Mutating an antibody Fv against a WYL domain-containing protein

Target, a bacterial WYL domain-containing protein: MSFNEARQYVGMECTVAWRDRRGDVQERKLFISDVSFVPLYGICLITDYMEIRLDRVVSIRTADEMAQPTAA

Starting Fv, numbered sequentially along each chain: VH: QVQLVQSGAEVKKPGASVKVSCKASGYDFTTYIINWMRQAPGQGLEWMGWIGGQSGFPKYADKFQGRVTFTLDTSISTAYMELSRLRSDDTAVYYCARGSFSNGFALAYWGQGTLVTVSS VL: DVVMTQSPLSLPVTLGQPASISCRSSQSLLTSDGTNILHWYLQKPGQSPQLLIYKASNRASGVPDRFSGSGSGTDFTLKISRVEAEDVGVYYCMQRLHLPYTFGQGTKLEIK

Folding the sequences together gives this model.
Amino acid sequence: MSFNEARQYVGMECTVAWRDRRGDVQERKLFISDVSFVPLYGICLITDYMEIRLDRVVSIRTADEMAQPTAA
Amino acid sequence: QVQLVQSGAEVKKPGASVKVSCKASGYDFTTYIINWMRQAPGQGLEWMGWIGGQSGFPKYADKFQGRVTFTLDTSISTAYMELSRLRSDDTAVYYCARGSFSNGFALAYWGQGTLVTVSS
Amino acid sequence: DVVMTQSPLSLPVTLGQPASISCRSSQSLLTSDGTNILHWYLQKPGQSPQLLIYKASNRASGVPDRFSGSGSGTDFTLKISRVEAEDVGVYYCMQRLHLPYTFGQGTKLEIK
């Protein structure tokens, strides 16, 4: 996911899936307050929970995307 | 049991600096962002900014930019807020707070507060 | 900055009676996915703020069901169905949608 793609979610509450430091996939409904460069960590989602490295993000889905079945 | 325990009250003169500590326990300190607020006596609450628990990278409210510094010492699970060039209207109780997963990450865990009095 | 305006600022109430506190924001607090990023806190005398309601209408863990929140967009209400002595303190609304995060001025609830 690119920086520009991620920035479109700023100001939104989304379901974010990401790999934690142990390599386990976490999934949570988070408010995305910013996307910015964080020294030594690179580009991160800044949330009301924690900073999430963009290179570890598996998916970001809005409420509309979560409500819609995957097209065949 | 998540706890945030802050350093004790301080009395300072105008022009000085103050550094308030916030020691966390009961969770992985690097997992959560720490927010800082203050409350002048008899007044409402004011958000000062936040610091990332992993990176130590801060965000400051514009009002405090240039006077406040947030830092971490992850080895002792402690966040710090330093406010410089103190003036009398900086007299307040200063709070650290953390979001709660079970409460939609709203700030549910607050330190006990640190009174900083600035007087000549 | 988003200005949060509470009403009333002082609220004397008889024990057992209902109470209602209004909070108005200068900008909408409604996200595009329909969530209001508005929280309510109680600060009891000599204590830190404690979370009562998050996202306009959800009771925080351990908060009695006599507390309820409602509203959307710019107008929000906190209600206490029957005021008890332990409810004394200052109530604040807080918005977390727009930086900087801002609080209302507070509503001091007192028993008559």

All structures and outcomes here were predicted by computation, and none was measured in an experiment.

Round 1. In simulations of the complex, VH Thr31Phe/VL Ser32His was predicted to bind more favorably than the starting Fv and became the working design. In CDR-H1, VH Phe31 reached target Met50 as well as Tyr49, while in CDR-L1, VL His32 rested against target Met12, which serine had only grazed. Both rings plausibly covered more hydrophobic surface, though neither was tested alone. The pose shifted, and VH Ile33 lost its backbone hydrogen bond to target Tyr49.

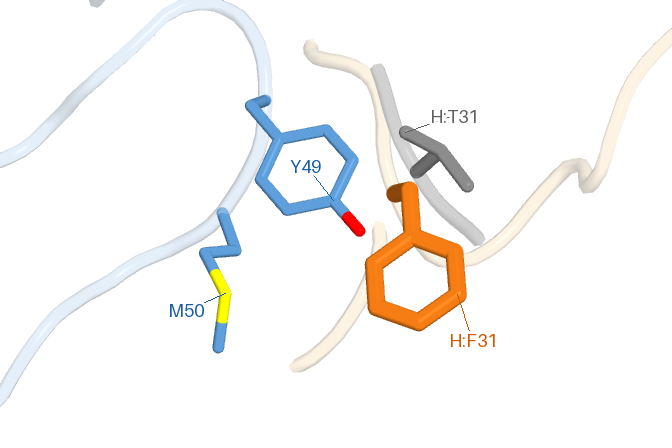
VH Thr31Phe by target Tyr49 and Met50, with the old binder overlaid on the new pose (old side chain gray, new orange, target blue). Throughout, dashed lines are the polar contacts of just the one model drawn; the text counts only contacts that most of the models share.

Round 2. Taken together, VH Ile33Leu/Gly52Pro/Gln54Met tightened predicted binding and were carried forward. VH Leu33 made a backbone hydrogen bond to target Asp48, where isoleucine had only packed. In CDR-H2, Pro52 met target Glu51 more fully than glycine had, and Met54 added contact with target Tyr41. VH Ser55 gained a backbone hydrogen bond to target Glu51, perhaps because proline steadied the loop.

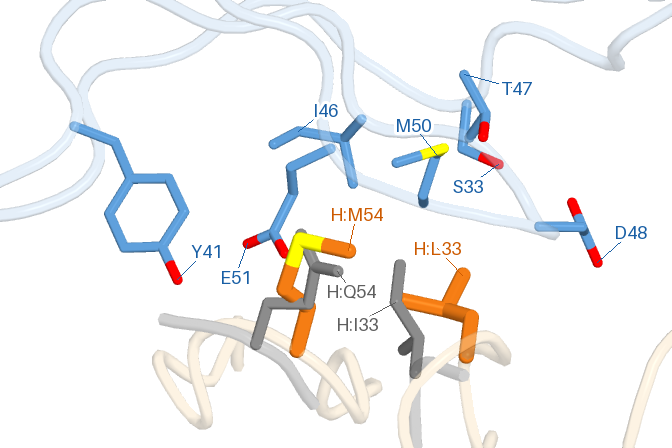
VH Ile33Leu and Gln54Met with target Tyr41, Asp48 and Met50.

Round 3. VL Thr31Ile, evaluated against the target, gave a loss in predicted affinity. Either side chain lay against target Met12, but nearby VL Asp33 lost target Thr62. With packing gained in CDR-H1, the contacts did not clearly explain the decline.

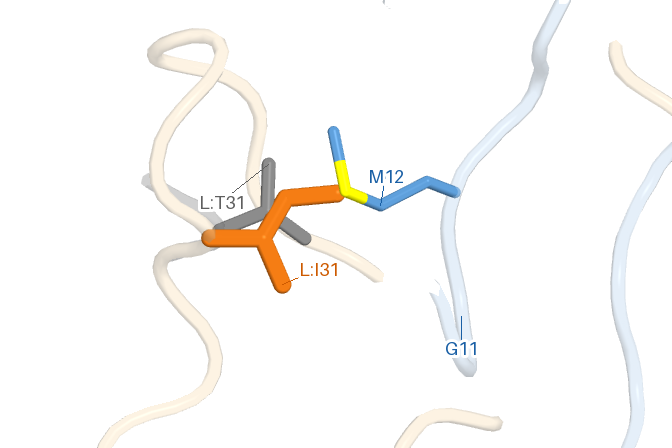
VL Thr31Ile beside target Gly11 and Met12.

Round 4. The binder received VH Trp50His/VH Phe105Met/VL Asp33Leu, and computed binding declined steeply. No reliable pose emerged. VH Trp50 had covered target Ser33, Asp34 and Ile46, VH Phe105 a patch around target Leu30 and Phe31, and VL Asp33 target Met12 and Thr62. Replacing two large aromatics may have removed essential packing.

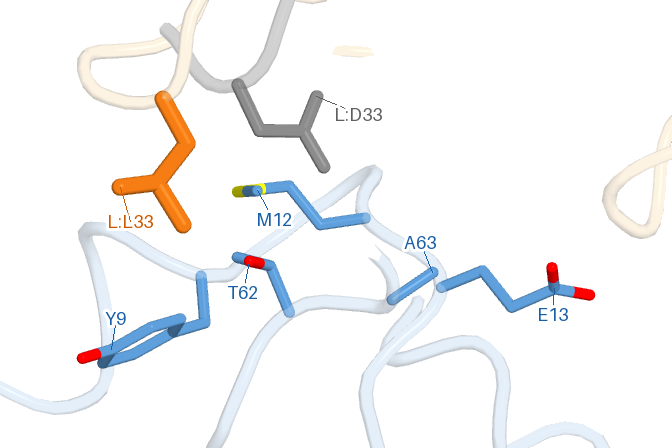
VL Asp33Leu near target Met12, Glu13 and Thr62.

Round 5. VH Tyr32Arg/Leu33Asn/Gly104Arg was modeled and appeared to impair binding severely, leaving the pose uncertain. VH Tyr32 and Leu33 had held target Tyr49 and Asp48 through packing and backbone hydrogen bonds. In CDR-H3, Gly104 had skimmed target Glu13 and Phe31, possibly leaving no room for arginine.

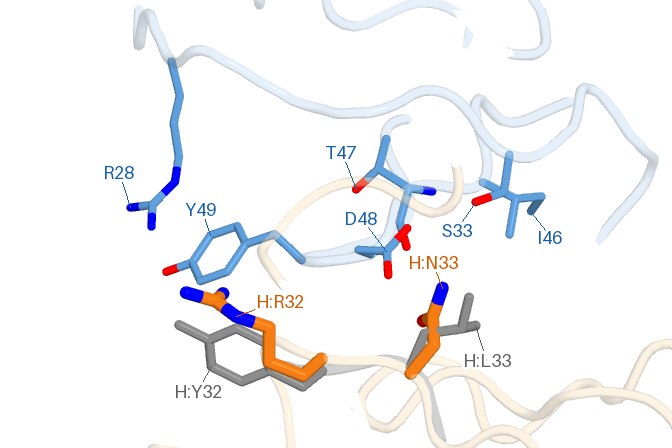
VH Leu33Asn and Tyr32Arg, overlaid on the earlier pose, by target Asp48 and Tyr49.

Round 6. The reversion VH Met54Gln was predicted to bind more favorably than the working design and was kept. Methionine had leaned on target Tyr41 and Met50, whereas glutamine only brushed them and Glu51, so contacts did not explain the gain. The result suggested that the benefit in round 2 came from one or both of the other mutations.

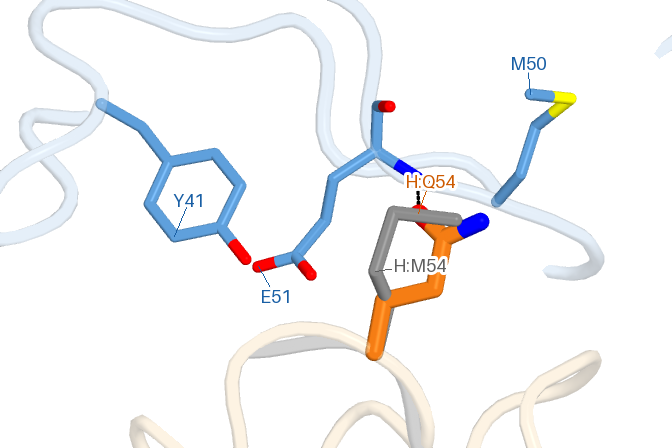
VH Met54Gln with target Tyr41, Met50 and Glu51.

Round 7. Taken as a pair, VH Trp50Met/VL Lys55Asp made the Fv bind far less tightly in the prediction, with no dependable pose. In CDR-L2, Lys55 had formed a salt bridge with target Glu13, which aspartate would likely repel. The broad VH Trp50 ring disappeared too, so the two costs could not be separated.

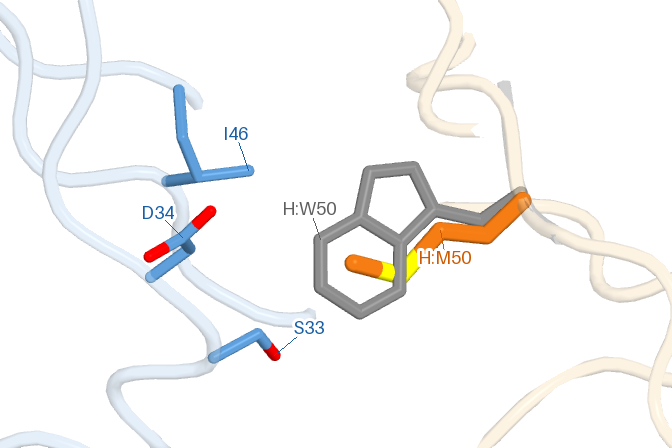
VH Trp50Met, overlaid on the earlier pose, by target Ser33, Asp34 and Ile46.

Round 8. Variant VH Tyr32Arg/Pro52Ser/Phe57Ile showed a large loss in computed affinity. VH Arg32 left target Tyr49 for a backbone hydrogen bond with Asp48, and VH Ile57 scarcely reached target Pro39, where phenylalanine had rested. VH Ser52 hydrogen-bonded to target Glu51, but VH Leu33 and Ser55 lost their backbone bonds. The new polar contacts apparently could not compensate.

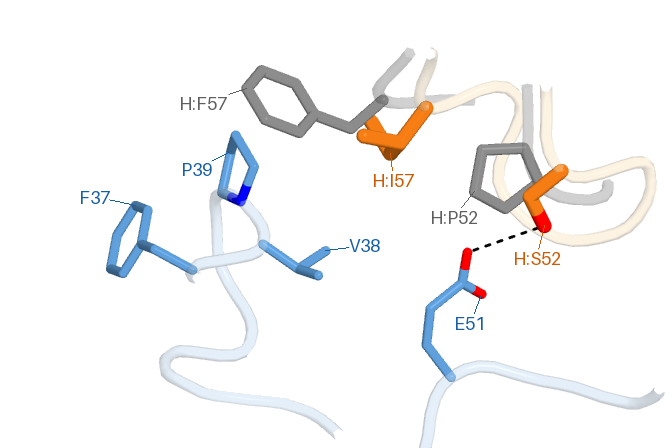
VH Phe57Ile and Pro52Ser with target Val38, Pro39 and Glu51.

Round 9. One mutation was made, VH Phe105Val, and predicted binding fell sharply. This CDR-H3 phenylalanine had spanned target Glu13, Leu30, Phe31 and Asp48, of which valine kept only Phe31. Hydrophobicity alone seemed insufficient without the ring's reach.

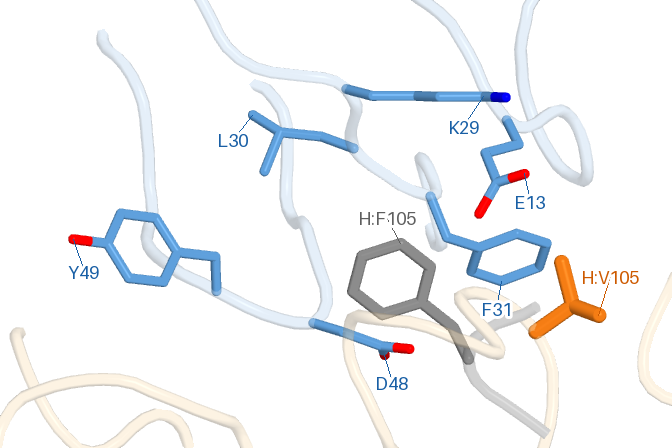
VH Phe105Val among target Glu13, Leu30, Phe31 and Asp48.

Round 10. When modeled, VH Ser55Arg appeared to weaken binding greatly, and the Fv could not be placed reliably. Serine had nestled against target Tyr41 and made two hydrogen bonds to Glu51. Arginine was probably too bulky there, despite a charge complementary to the glutamate.

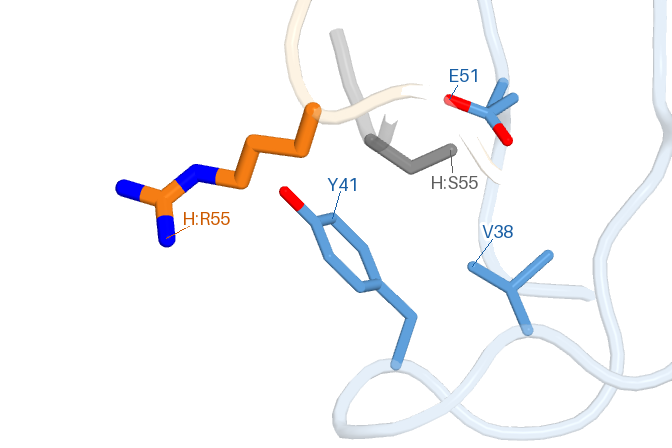
VH Ser55Arg, overlaid on the earlier pose, by target Val38, Tyr41 and Glu51.

Round 11. In simulations, VH Phe57Tyr/VH Asn103Ser/VL His32Ser was predicted to bind about as favorably as the working design, which stayed unchanged. VH Tyr57 kept a ring on target Pro39 and added Val38, while VH position 103 made no lasting contact either way. VL Ser32 gave up a hydrogen bond to the target Gln8 backbone and most contact with Met12. Gains and losses may have canceled.

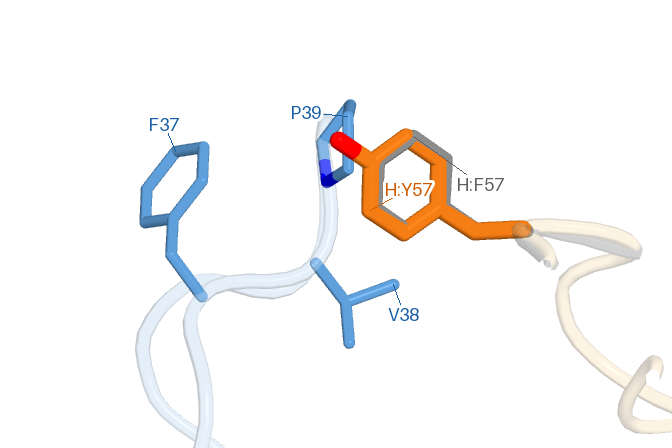
VH Phe57Tyr beside target Phe37, Val38 and Pro39.

Round 12. Taken together, VH Leu33Asn/VL Leu99Lys loosened predicted binding considerably. VH Asn33 exchanged leucine's packing and backbone pairing at target Asp48 for hydrogen bonds to the Thr47 and Asp48 backbone. In CDR-L3, Lys99 lost leucine's contact with target Asp34 and formed no salt bridge. The pose shifted, and VH Trp50 also left target Ser33 and Asp34, suggesting a poorer overall fit.

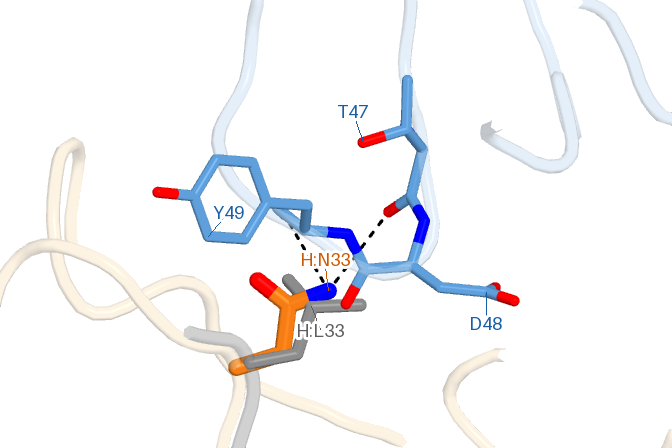
VH Leu33Asn by target Thr47, Asp48 and Tyr49, with the old binder overlaid on the new pose.

Round 13. VL His32Asn/Arg96Leu, assessed against the target, gave a large loss in predicted affinity. VL Asn32 retained target Met12 but not the hydrogen bond to Gln8. In CDR-L3, Leu96 lost arginine's salt bridge to target Asp48 and most of its packing against Phe31. VH Leu33 also parted from target Asp48, plausibly leaving that acid poorly partnered.

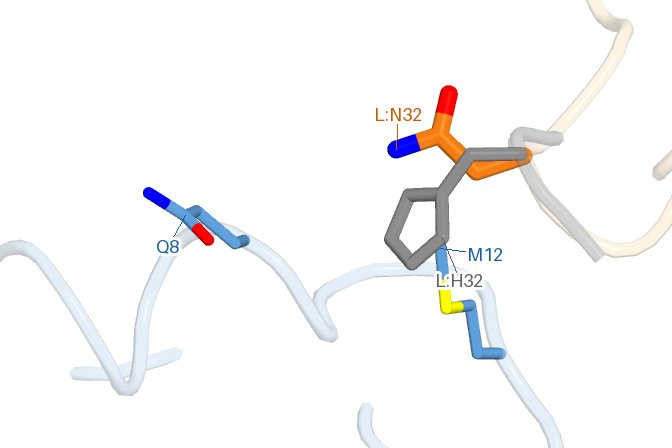
VL His32Asn with target Gln8 and Met12.

Round 14. VH Leu33Gln/VL Asp33His was introduced, and the computed outcome was a steep decline in binding. VH Gln33 kept target Asp48 and added a hydrogen bond to target Ser33, while VL His33 traded target Met12 for Gln8 and Tyr9. The pose moved, however, separating VH Tyr32 from target Tyr49 and VH Pro52 from target Glu51, which may have outweighed the additions.

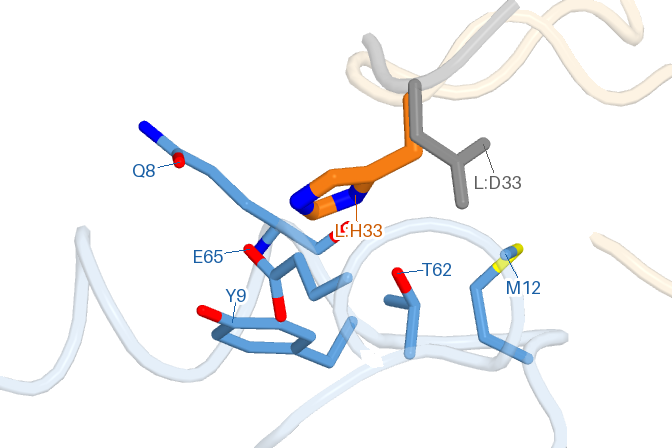
VL Asp33His by target Gln8, Tyr9, Met12 and Thr62, with the old binder overlaid on the new pose.

Round 15. Modeled next, VH Tyr32Phe/VH Phe101Asp/VL Tyr101His appeared to impair binding heavily. VH Phe32 stayed against target Tyr49 but lost the backbone hydrogen bond. The other two positions had made only glancing contacts, so any harm from them may have been indirect. Elsewhere, VH Trp50 lost target Asp34, and VL Thr31 and Asp33 lost target Met12.

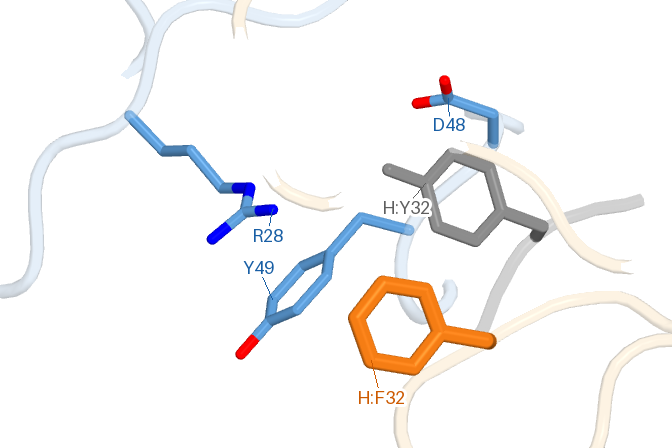
VH Tyr32Phe with target Arg28, Asp48 and Tyr49.

Round 16. VH Phe31Ile/Leu33Gln was predicted to bind less favorably than the working design. VH Ile31 still touched target Tyr49, and VH Gln33 preserved both packing and the backbone bond at target Asp48. VH Tyr32 even gained a hydrogen bond to target Arg28, so the contacts left the decline unexplained.

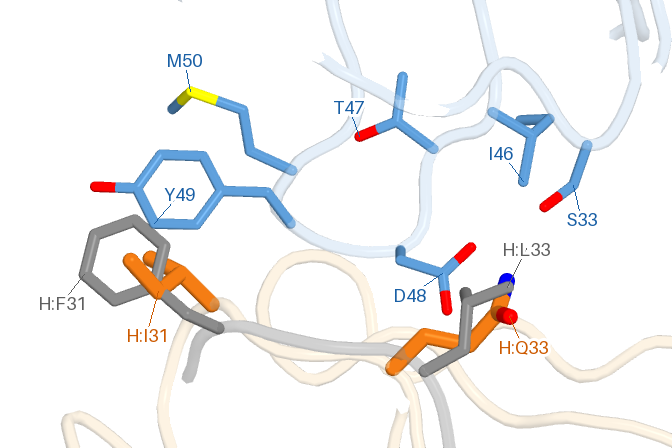
VH Leu33Gln and Phe31Ile with target Asp48, Tyr49 and Met50.

The best design was that of round 6, carrying VH Thr31Phe/Ile33Leu/Gly52Pro and VL Ser32His. It had a confidently modeled interface and was predicted to bind far better than the start.

Final Fv: VH: QVQLVQSGAEVKKPGASVKVSCKASGYDFTFYLINWMRQAPGQGLEWMGWIPGQSGFPKYADKFQGRVTFTLDTSISTAYMELSRLRSDDTAVYYCARGSFSNGFALAYWGQGTLVTVSS VL: DVVMTQSPLSLPVTLGQPASISCRSSQSLLTHDGTNILHWYLQKPGQSPQLLIYKASNRASGVPDRFSGSGSGTDFTLKISRVEAEDVGVYYCMQRLHLPYTFGQGTKLEIK

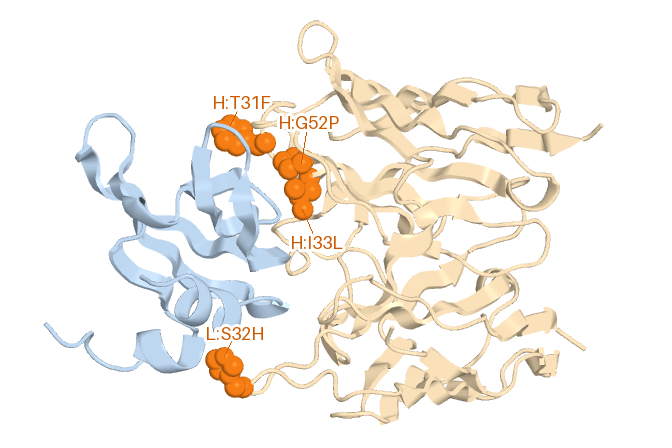
The final complex, with the target pale blue, the binder pale orange and side chains differing from the start as orange spheres.

Against this target, the predictions favored broad packing surfaces supported by backbone hydrogen bonds. Single mutations argued most clearly for a large ring at VH 105, over target Leu30 and Phe31, and a small hydrogen-bonding residue at VH 55, beside target Glu51. They also favored glutamine over methionine at VH 54 and threonine over isoleucine at VL 31.

Combined mutations pointed less directly to VH Phe31, Tyr32 and Leu33 along target Asp48 and Tyr49, VH Trp50 on target Ile46, proline at VH 52 and an aromatic at VH 57. The favored design also laid CDR-L1 over target Met12 and paired the positive charges of VL Lys55 and Arg96 with target Glu13 and Asp48. The predictions disfavored variants that shrank the interface aromatics, removed those salt bridges, put an amide side chain at VH 33 or introduced arginine at the tested VH positions, even when new hydrogen bonds appeared.